# A nanobody against a Bacillales thioredoxin domain

A loop leucine, just before the first of two closely spaced cysteines, marked the binding site on the target, a thioredoxin domain-containing protein from Bacillales. The chain used may be a single domain of that protein.

Target sequence: MKEWSKEDINEVLKKEGVTVLYFYTPLCGTCQVAGKMISIVEHLVDEIPFGKADLNYFPKLAEYFSIESVPCLLIIKDGQVYEKVYAFKSVPDLLTLIQKYIND

Starting nanobody (VHH): EVQLVESGGGLVQPGGSLTLSCAASGSVFNINEMAWYRQAPGKKRELVAGILIGGTTYYMDSVKGRFTISRDNAKNSVYLQMNSLRAEDTAVYYCAAQQRRGPRNDLYWGQGTLVTVSS

Computed backbone of the complex, before any changes:
Amino acid sequence: MKEWSKEDINEVLKKEGVTVLYFYTPLCGTCQVAGKMISIVEHLVDEIPFGKADLNYFPKLAEYFSIESVPCLLIIKDGQVYEKVYAFKSVPDLLTLIQKYIND
Amino acid sequence: EVQLVESGGGLVQPGGSLTLSCAASGSVFNINEMAWYRQAPGKKRELVAGILIGGTTYYMDSVKGRFTISRDNAKNSVYLQMNSLRAEDTAVYYCAAQQRRGPRNDLYWGQGTLVTVSS
């Protein structure tokens, strides 16, 4: 999963289509597990962009997206946030959720 | 260099409370994240809670609702309020801090403070 800059994230907010944006921090041990799970889903869903960002570099985006905790996955469609996921239960559950927005 | 010193560990009865403190000293610029980890005997070190400079917090599931992490940015200190303590909370608790230096992230650990929850 590619590390996104501020410029990359700003471009995502302008784009049409579905994008997955994953916020983590280096000290967050549970983010390592969630990150591995999201990377598996990325390999299974190759038609949309996936990116990750260290939330420590983006305090204004944390405020803008109202990010309450990490790990946090956003599903963005046509520049708008449709899902904000804090609980990462399984690869199949996450895959199903993302595919809902791709097919919609 | 950043040095982290934990304090506040000790012996406490089940159901009791304890407050851990960790003070950062040295080159304490851009300490953007602080966290508590713990390690019980014979187990791997595990995340307990973390807090970003802007106030975003995160917790492992087993401590949610019982533990509260907070920080005082002026003192470069992080705290862990531990309530409703259980025997399984017995561990050495470690403070961790991430310092941002441009594109580079430096990670620091404290020496640990022992918490024993026993009758």
């Amino acid at each position: 999963m590619k590390e996104w800059s501020k410029e990359d994230i700003n471009e995502v907010l302008k784009k049409e289509g579905v994008t997955v944006l994953y916020f983590y921090t280096p000290l967050c041990g549970t983010c390592q597990v969630a990150g591995k799970m999201i990377s598996i889903v990325e390999h299974l869903v190759d038609e949309i962009p996936f990116g990750k960002a260290d939330l420590n570099y983006f305090p204004k985006l944390a405020e803008y997206f109202s990010i309450e905790s990490v790990p946090c996955l956003l599903i963005i469609k046509d520049g708008q946030v449709y899902e904000k996921v804090y609980a990462f239960k399984s690869v199949p559950d996450l895959l199903t959720l993302i595919q809902k927005y791709i097919n919609d | 260099e950043v040095q982290l010193v934990e304090s506040g560990g000790g012996l406490v009865q089940p159901g009791g409370s304890l407050t851990l403190s960790c003070a950062a000293s040295g080159s304490v610029f851009n300490i953007n994240e602080m966290a508590w980890y713990r390690q019980a005997p014979g187990k791997k070190r595990e995340l307990v809670a973390g807090i970003l400079i802007g106030g975003t917090t995160y917790y492992m599931d087993s401590v949610k609702g019982r533990f509260t992490i907070s920080r005082d940015n002026a003192k470069n200190s992080v705290y862990l309020q531990m309530n409703s303590l259980r025997a399984e909370d017995t561990a050495v608790y470690y403070c961790a801090a991430q310092q941002r230096r441009g594109p580079r992230n430096d990670l620091y650990w404290g020496q640990g403070t022992l918490v024993t929850v026993s009758s």

All structures and effects on binding came from computation, not from measurement. Residues were numbered sequentially along each chain, without an antibody numbering scheme.

In the starting model, that leucine, target L27, lay among side chains from the binder's CDR1 and CDR3, while framework Y37 hydrogen-bonded to the backbone of target L27 and G29. CDR2 reached target S69 and V70, and CDR3 extended to target N56 and Y57. Each candidate carried one substitution and was compared with the template, meaning the best design up to that point.

## CDR3 beside target N56 and Y57

The first candidate carried Q98→K in CDR3, where the glutamine had rested against target P26 and L27 and hydrogen-bonded to N56. It ranked far lower than the template. No reliable pose emerged, so the cause could only be inferred: a longer, positively charged side chain may have fitted poorly where a neutral amide had been.

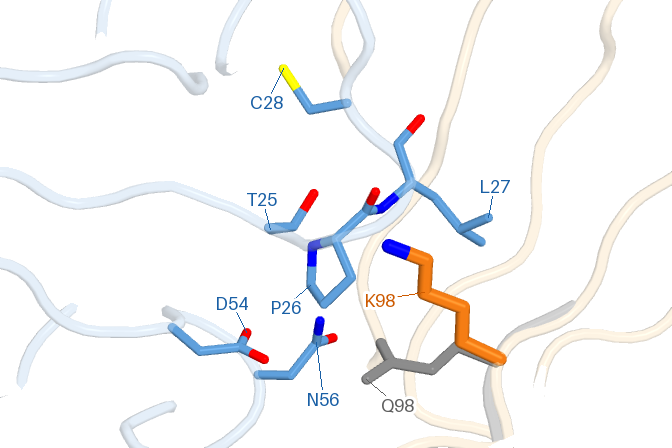
Q98→K laid onto the earlier design's pose, with the old side chain in gray, the new one in orange and target residues including P26, L27 and N56 in blue. Here and below, any dashes link polar atoms that lie close in one sampled model; the text goes by what most predictions agree on, which may be fewer bonds.

R104→S shortened a CDR3 residue that had made no consistent contact with the target. The substitution was predicted to be advantageous, and this candidate became the template. The serine only grazed target Y57, too little to explain the gain. Removing a long, charged side chain may have helped the loop settle.

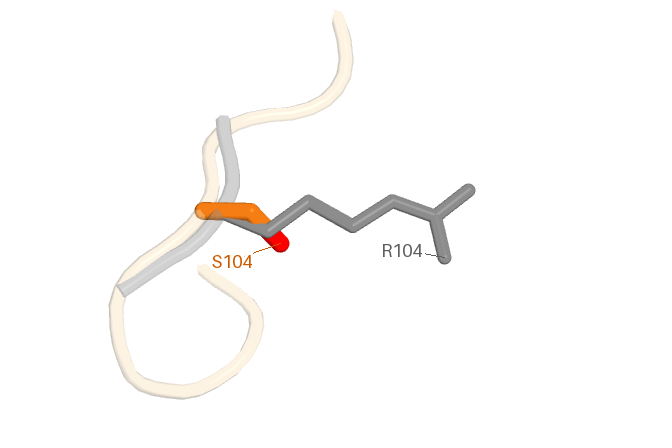
R104→S in close-up, with no target residue near enough to be drawn.

Next door, P103→S replaced a proline that had lightly brushed target Y57. The ranking hardly moved, and the template kept its proline. The serine found no lasting contact, which suggested that neither the ring's light touch nor its restraint on the backbone mattered much here.

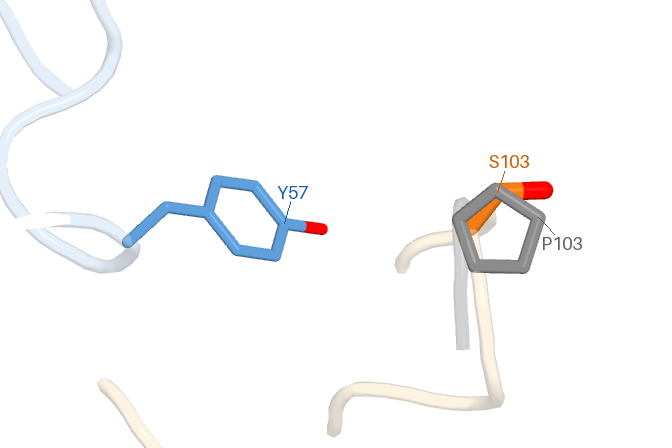
P103→S, shown with target Y57.

## CDR1 around target L27

A35→Y put a large aromatic ring in place of a CDR1 methyl group that had nestled against target L27. This candidate came out far behind in the prediction and could not be placed on the target with confidence. The alanine probably left just enough room for the leucine, and a tyrosine would have competed for that space.

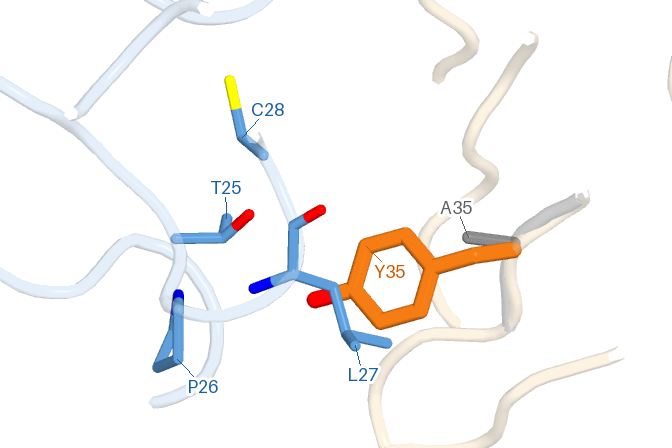
A35→Y overlaid on the earlier design's pose, beside target T25, P26, L27 and C28.

E33→Y changed a CDR1 glutamate that had hydrogen-bonded to target T25 and N56 while lying against T25 and L27. It was predicted to weaken binding greatly, and the model gave no dependable pose. A carboxylate can accept hydrogen bonds from both a threonine hydroxyl and an asparagine amide, an arrangement that tyrosine was unlikely to reproduce.

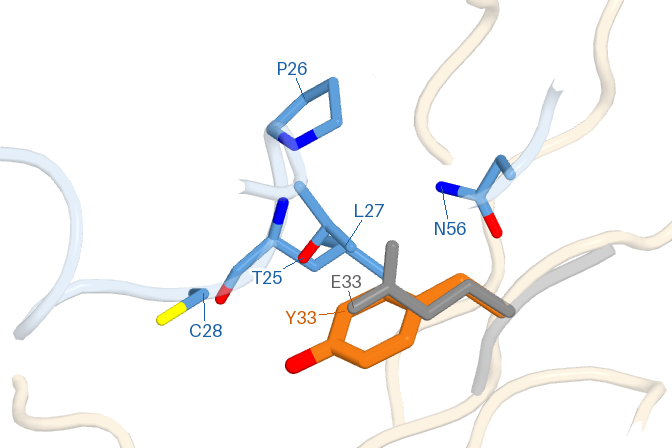
E33→Y superimposed on the earlier design's pose, with target T25, L27 and N56 among the residues drawn.

## CDR2 along target S69 and V70

In CDR2, Y58→A removed a ring that had leaned on target C28 and V70. The candidate ranked far lower, with its placement on the target left uncertain. Cysteine and valine offered a largely nonpolar surface, which a broad ring could cover and a methyl group presumably could not reach.

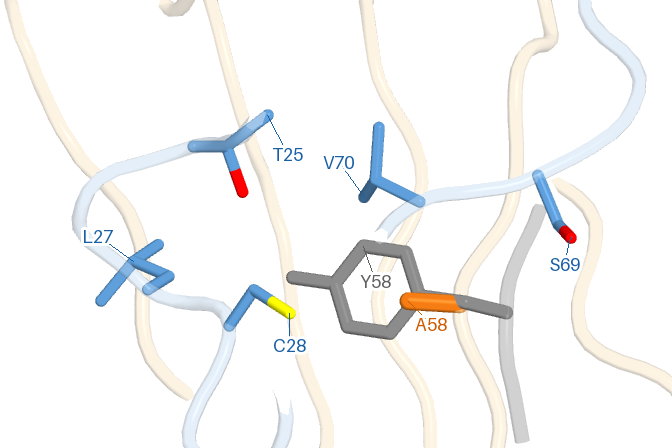
Y58→A, shown with target residues including C28, S69 and V70.

T56→I altered a CDR2 threonine that had sat against target S69. The prediction put this candidate far ahead, and it became the template, now carrying both S104 and I56. The isoleucine met the same S69, so no new partner accounted for the size of the gain. It kept threonine's branched shape while trading the hydroxyl for more hydrocarbon, which may have given a closer fit or avoided the cost of stripping water from a polar group.

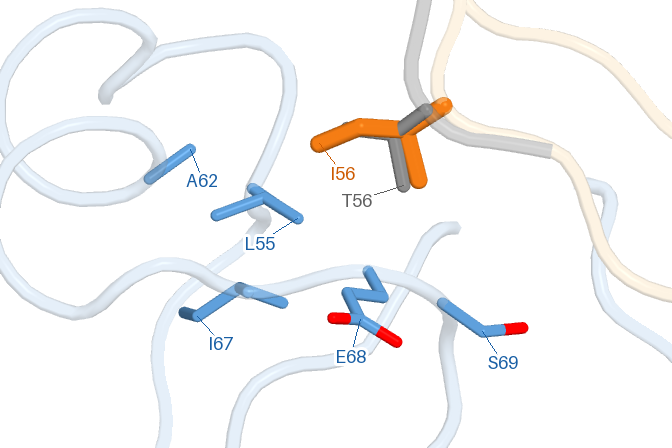
T56→I, shown with target L55, A62, I67, E68 and S69.

On this template, Y58→K exchanged the binder's ring over target C28 and V70 for a flexible chain ending in an amine. The change was predicted to be severely damaging, and no trustworthy complex resulted. Lysine had the reach that alanine lacked, so length alone seemed insufficient. It offered no flat face and would have brought a charge toward nonpolar side chains.

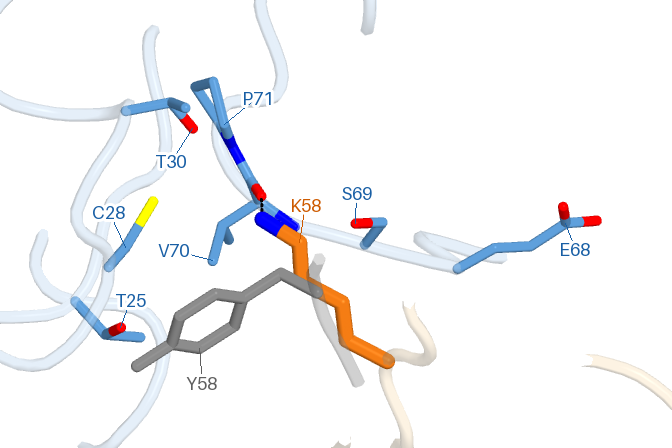
Y58→K, with target C28, T30, S69 and V70 among the residues drawn.

## CDR3 from target Y57 to L27

R100→K swapped one basic residue for another at a CDR3 position that, in this template, lay against target Y57. It was predicted to be tolerated, with no clear change in rank, and the arginine was retained. The lysine rested on Y57 too. Either residue could apparently lay its methylene chain along the aromatic ring, with no special need for a guanidinium group.

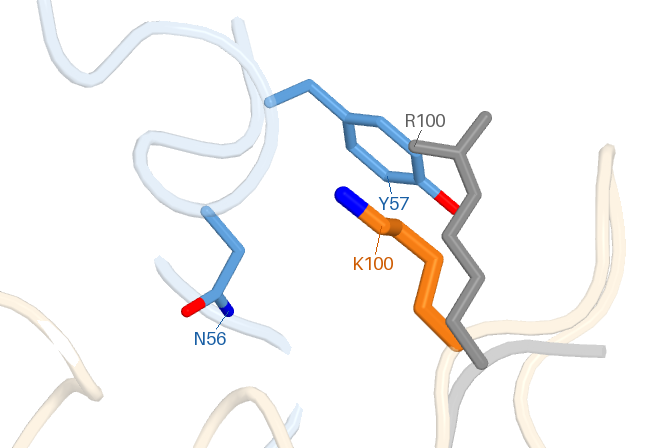
R100→K beside target N56 and Y57.

At the base of CDR3, A96→Y enlarged a residue that had only just reached target L27. The candidate fell far behind the template in the prediction and yielded no convincing pose. As at binder position 35, crowding near the leucine was a likely cause, although the ring could also have disturbed the nanobody's own packing. A faint contact did not imply spare room.

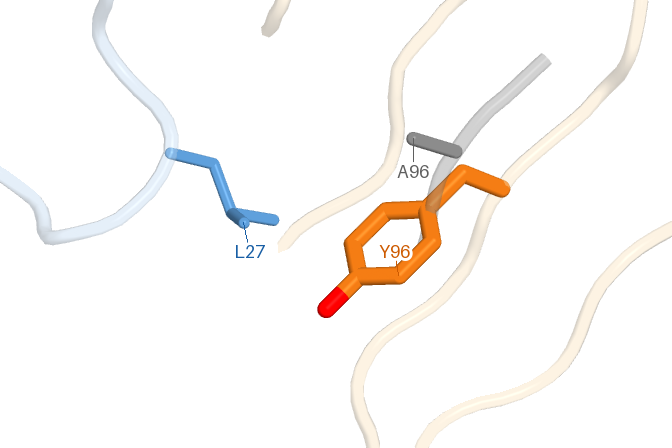
A96→Y, shown with target L27.

Q98→R replaced the CDR3 glutamine, which in this template contacted target P26 and L27. It ranked lower and was not carried forward. The arginine still lay against both residues, but elsewhere binder Y58 gained contact with target L27, and binder Y37 lost its hydrogen bond to the backbone of target G29. Together with the lysine result, this suggested that a long cationic side chain was hard to accommodate here, with arginine fitting only by shifting the neighboring interface.

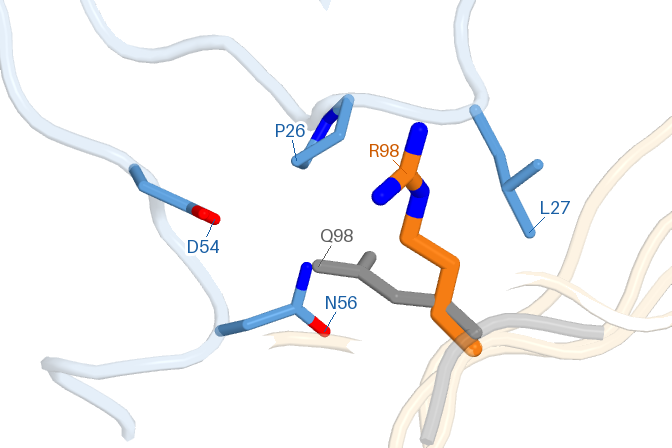
Q98→R among target P26, L27, D54 and N56.

## CDR2 and CDR1 across the target's T25–C28 loop

Y58→N placed a short amide where the CDR2 tyrosine had covered target C28 and V70. Binding was predicted to weaken sharply, and the pose was unresolved. Asparagine could form hydrogen bonds, as a tyrosine hydroxyl can, but that ability seemed no replacement for the surface of the ring.

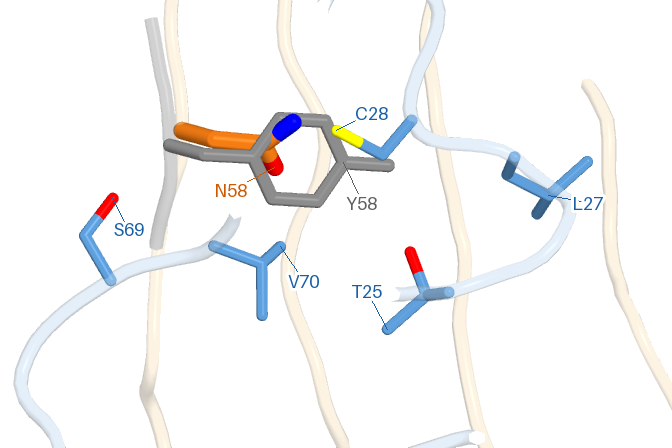
Y58→N, with nearby target residues including L27, C28 and V70.

With Y58→R, the same tyrosine on target C28 and V70 gave way to a long side chain with a planar, charged tip. This candidate ranked far below the template and had no well-defined position on the target. Although a guanidinium group can stack much as a ring does, its charge and flexible stem probably suited this nonpolar patch poorly.

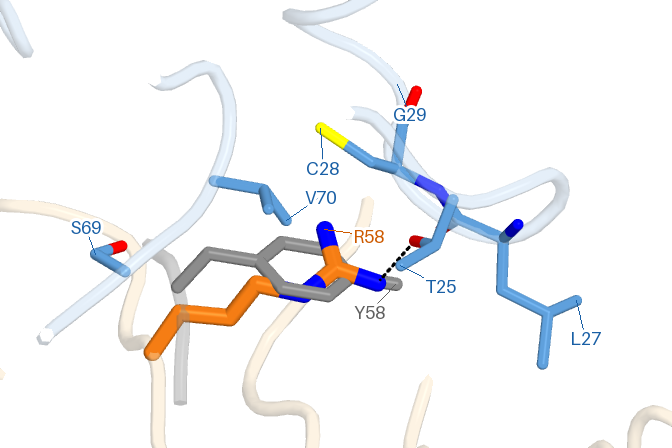
Y58→R, drawn with target residues including C28, G29, S69 and V70.

In CDR1, E33→L made a nonpolar residue of the glutamate that had touched target T25 and L27 and hydrogen-bonded to T25 and N56. The substitution was predicted to be highly damaging, and no credible pose was obtained. Leucine could in principle have kept some packing, but not the side-chain hydrogen bonds. Taken with the tyrosine result, this pointed to the carboxylate's polar interactions as the feature that mattered.

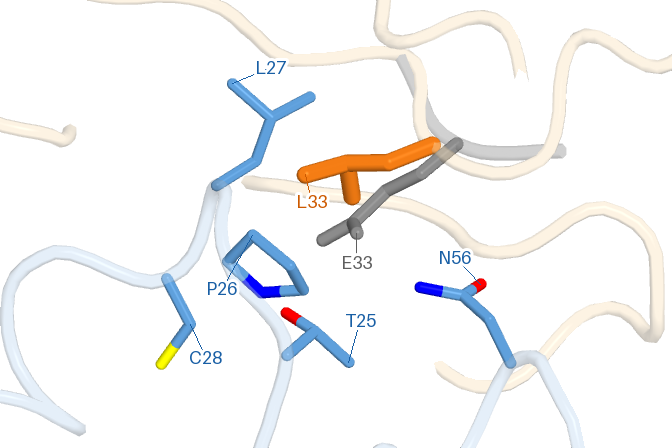
E33→L laid onto the earlier design's pose, near target T25, P26, L27, C28 and N56.

Y58→G removed altogether the CDR2 side chain that had met target C28 and V70. In the prediction it came out far behind, without a reliable bound arrangement. Glycine may have loosened the backbone, but alanine, lysine, asparagine and arginine had fared similarly, so loss of the aromatic packing was the simplest shared explanation.

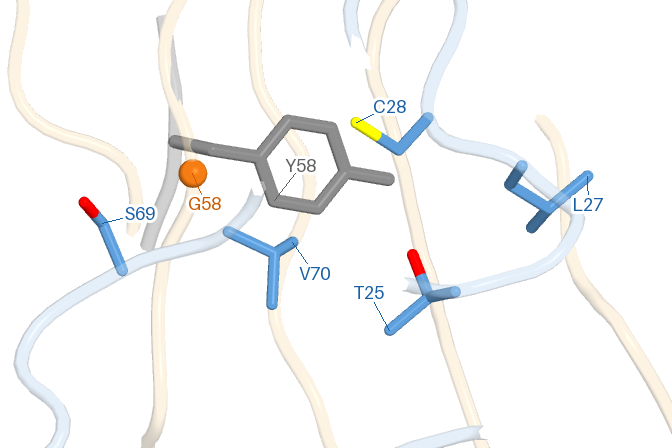
Y58→G, shown with target T25, L27, C28, S69 and V70.

## CDR3 near target P26 and Y57

N105→Y introduced a ring at a CDR3 position where asparagine had hydrogen-bonded to target Y57. It was predicted to strengthen binding, and the candidate became the template. The tyrosine gave up that hydrogen bond and settled against target P26, while the backbone of binder P103 formed a new one with Y57. Aromatic rings often pack well against proline, so the gain plausibly came from adding this contact while Y57 still had a polar partner.

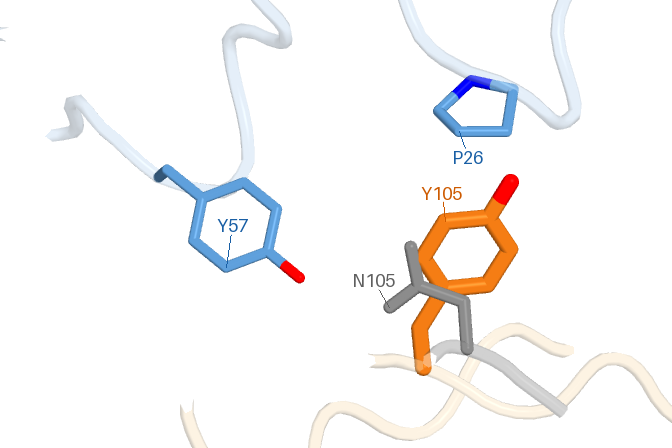
N105→Y, shown with target P26 and Y57.

## The whole interface

The best design combined R104→S, T56→I and N105→Y. It ranked far higher than the starting nanobody, and its interface was predicted with confidence.

Final nanobody: EVQLVESGGGLVQPGGSLTLSCAASGSVFNINEMAWYRQAPGKKRELVAGILIGGITYYMDSVKGRFTISRDNAKNSVYLQMNSLRAEDTAVYYCAAQQRRGPSYDLYWGQGTLVTVSS

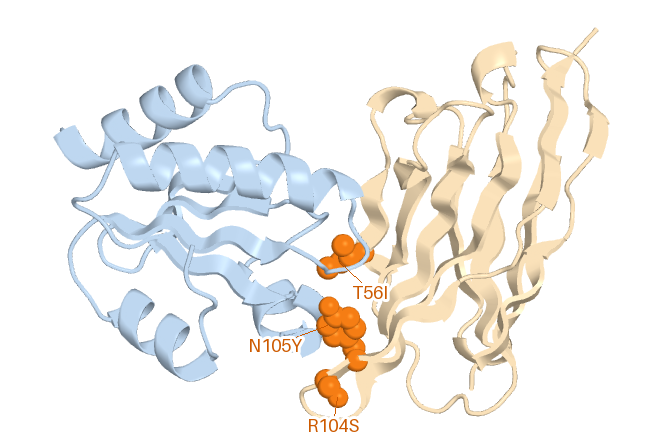
The whole final complex, with the target in pale blue, the binder in pale orange and the side chains that differ from the start as orange spheres.

The predictions favored a binder that surrounded target L27 without crowding it. That meant small side chains at binder positions 35 and 96, where tyrosine was strongly disfavored. Binder L107 also lay against the leucine, Y37 hydrogen-bonded to the backbone of its loop, and L47 covered target G29 and T30, although these positions were not varied. Toward target T25 and N56, the preference was for well-fitted polar groups: glutamate at binder position 33 over leucine or tyrosine, and neutral glutamine at 98 over lysine or arginine.

In CDR2, the predictions favored tyrosine at 58 against target C28 and V70. Small, amide and basic replacements all ranked far lower, and other aromatic residues went untested. At binder position 56, beside target S69, branched and nonpolar isoleucine was much preferred to threonine.

The outer part of CDR3 was more permissive, accepting lysine at 100 and serine at 103. There the predictions favored serine over arginine at 104, and a tyrosine at 105 to lie against target P26.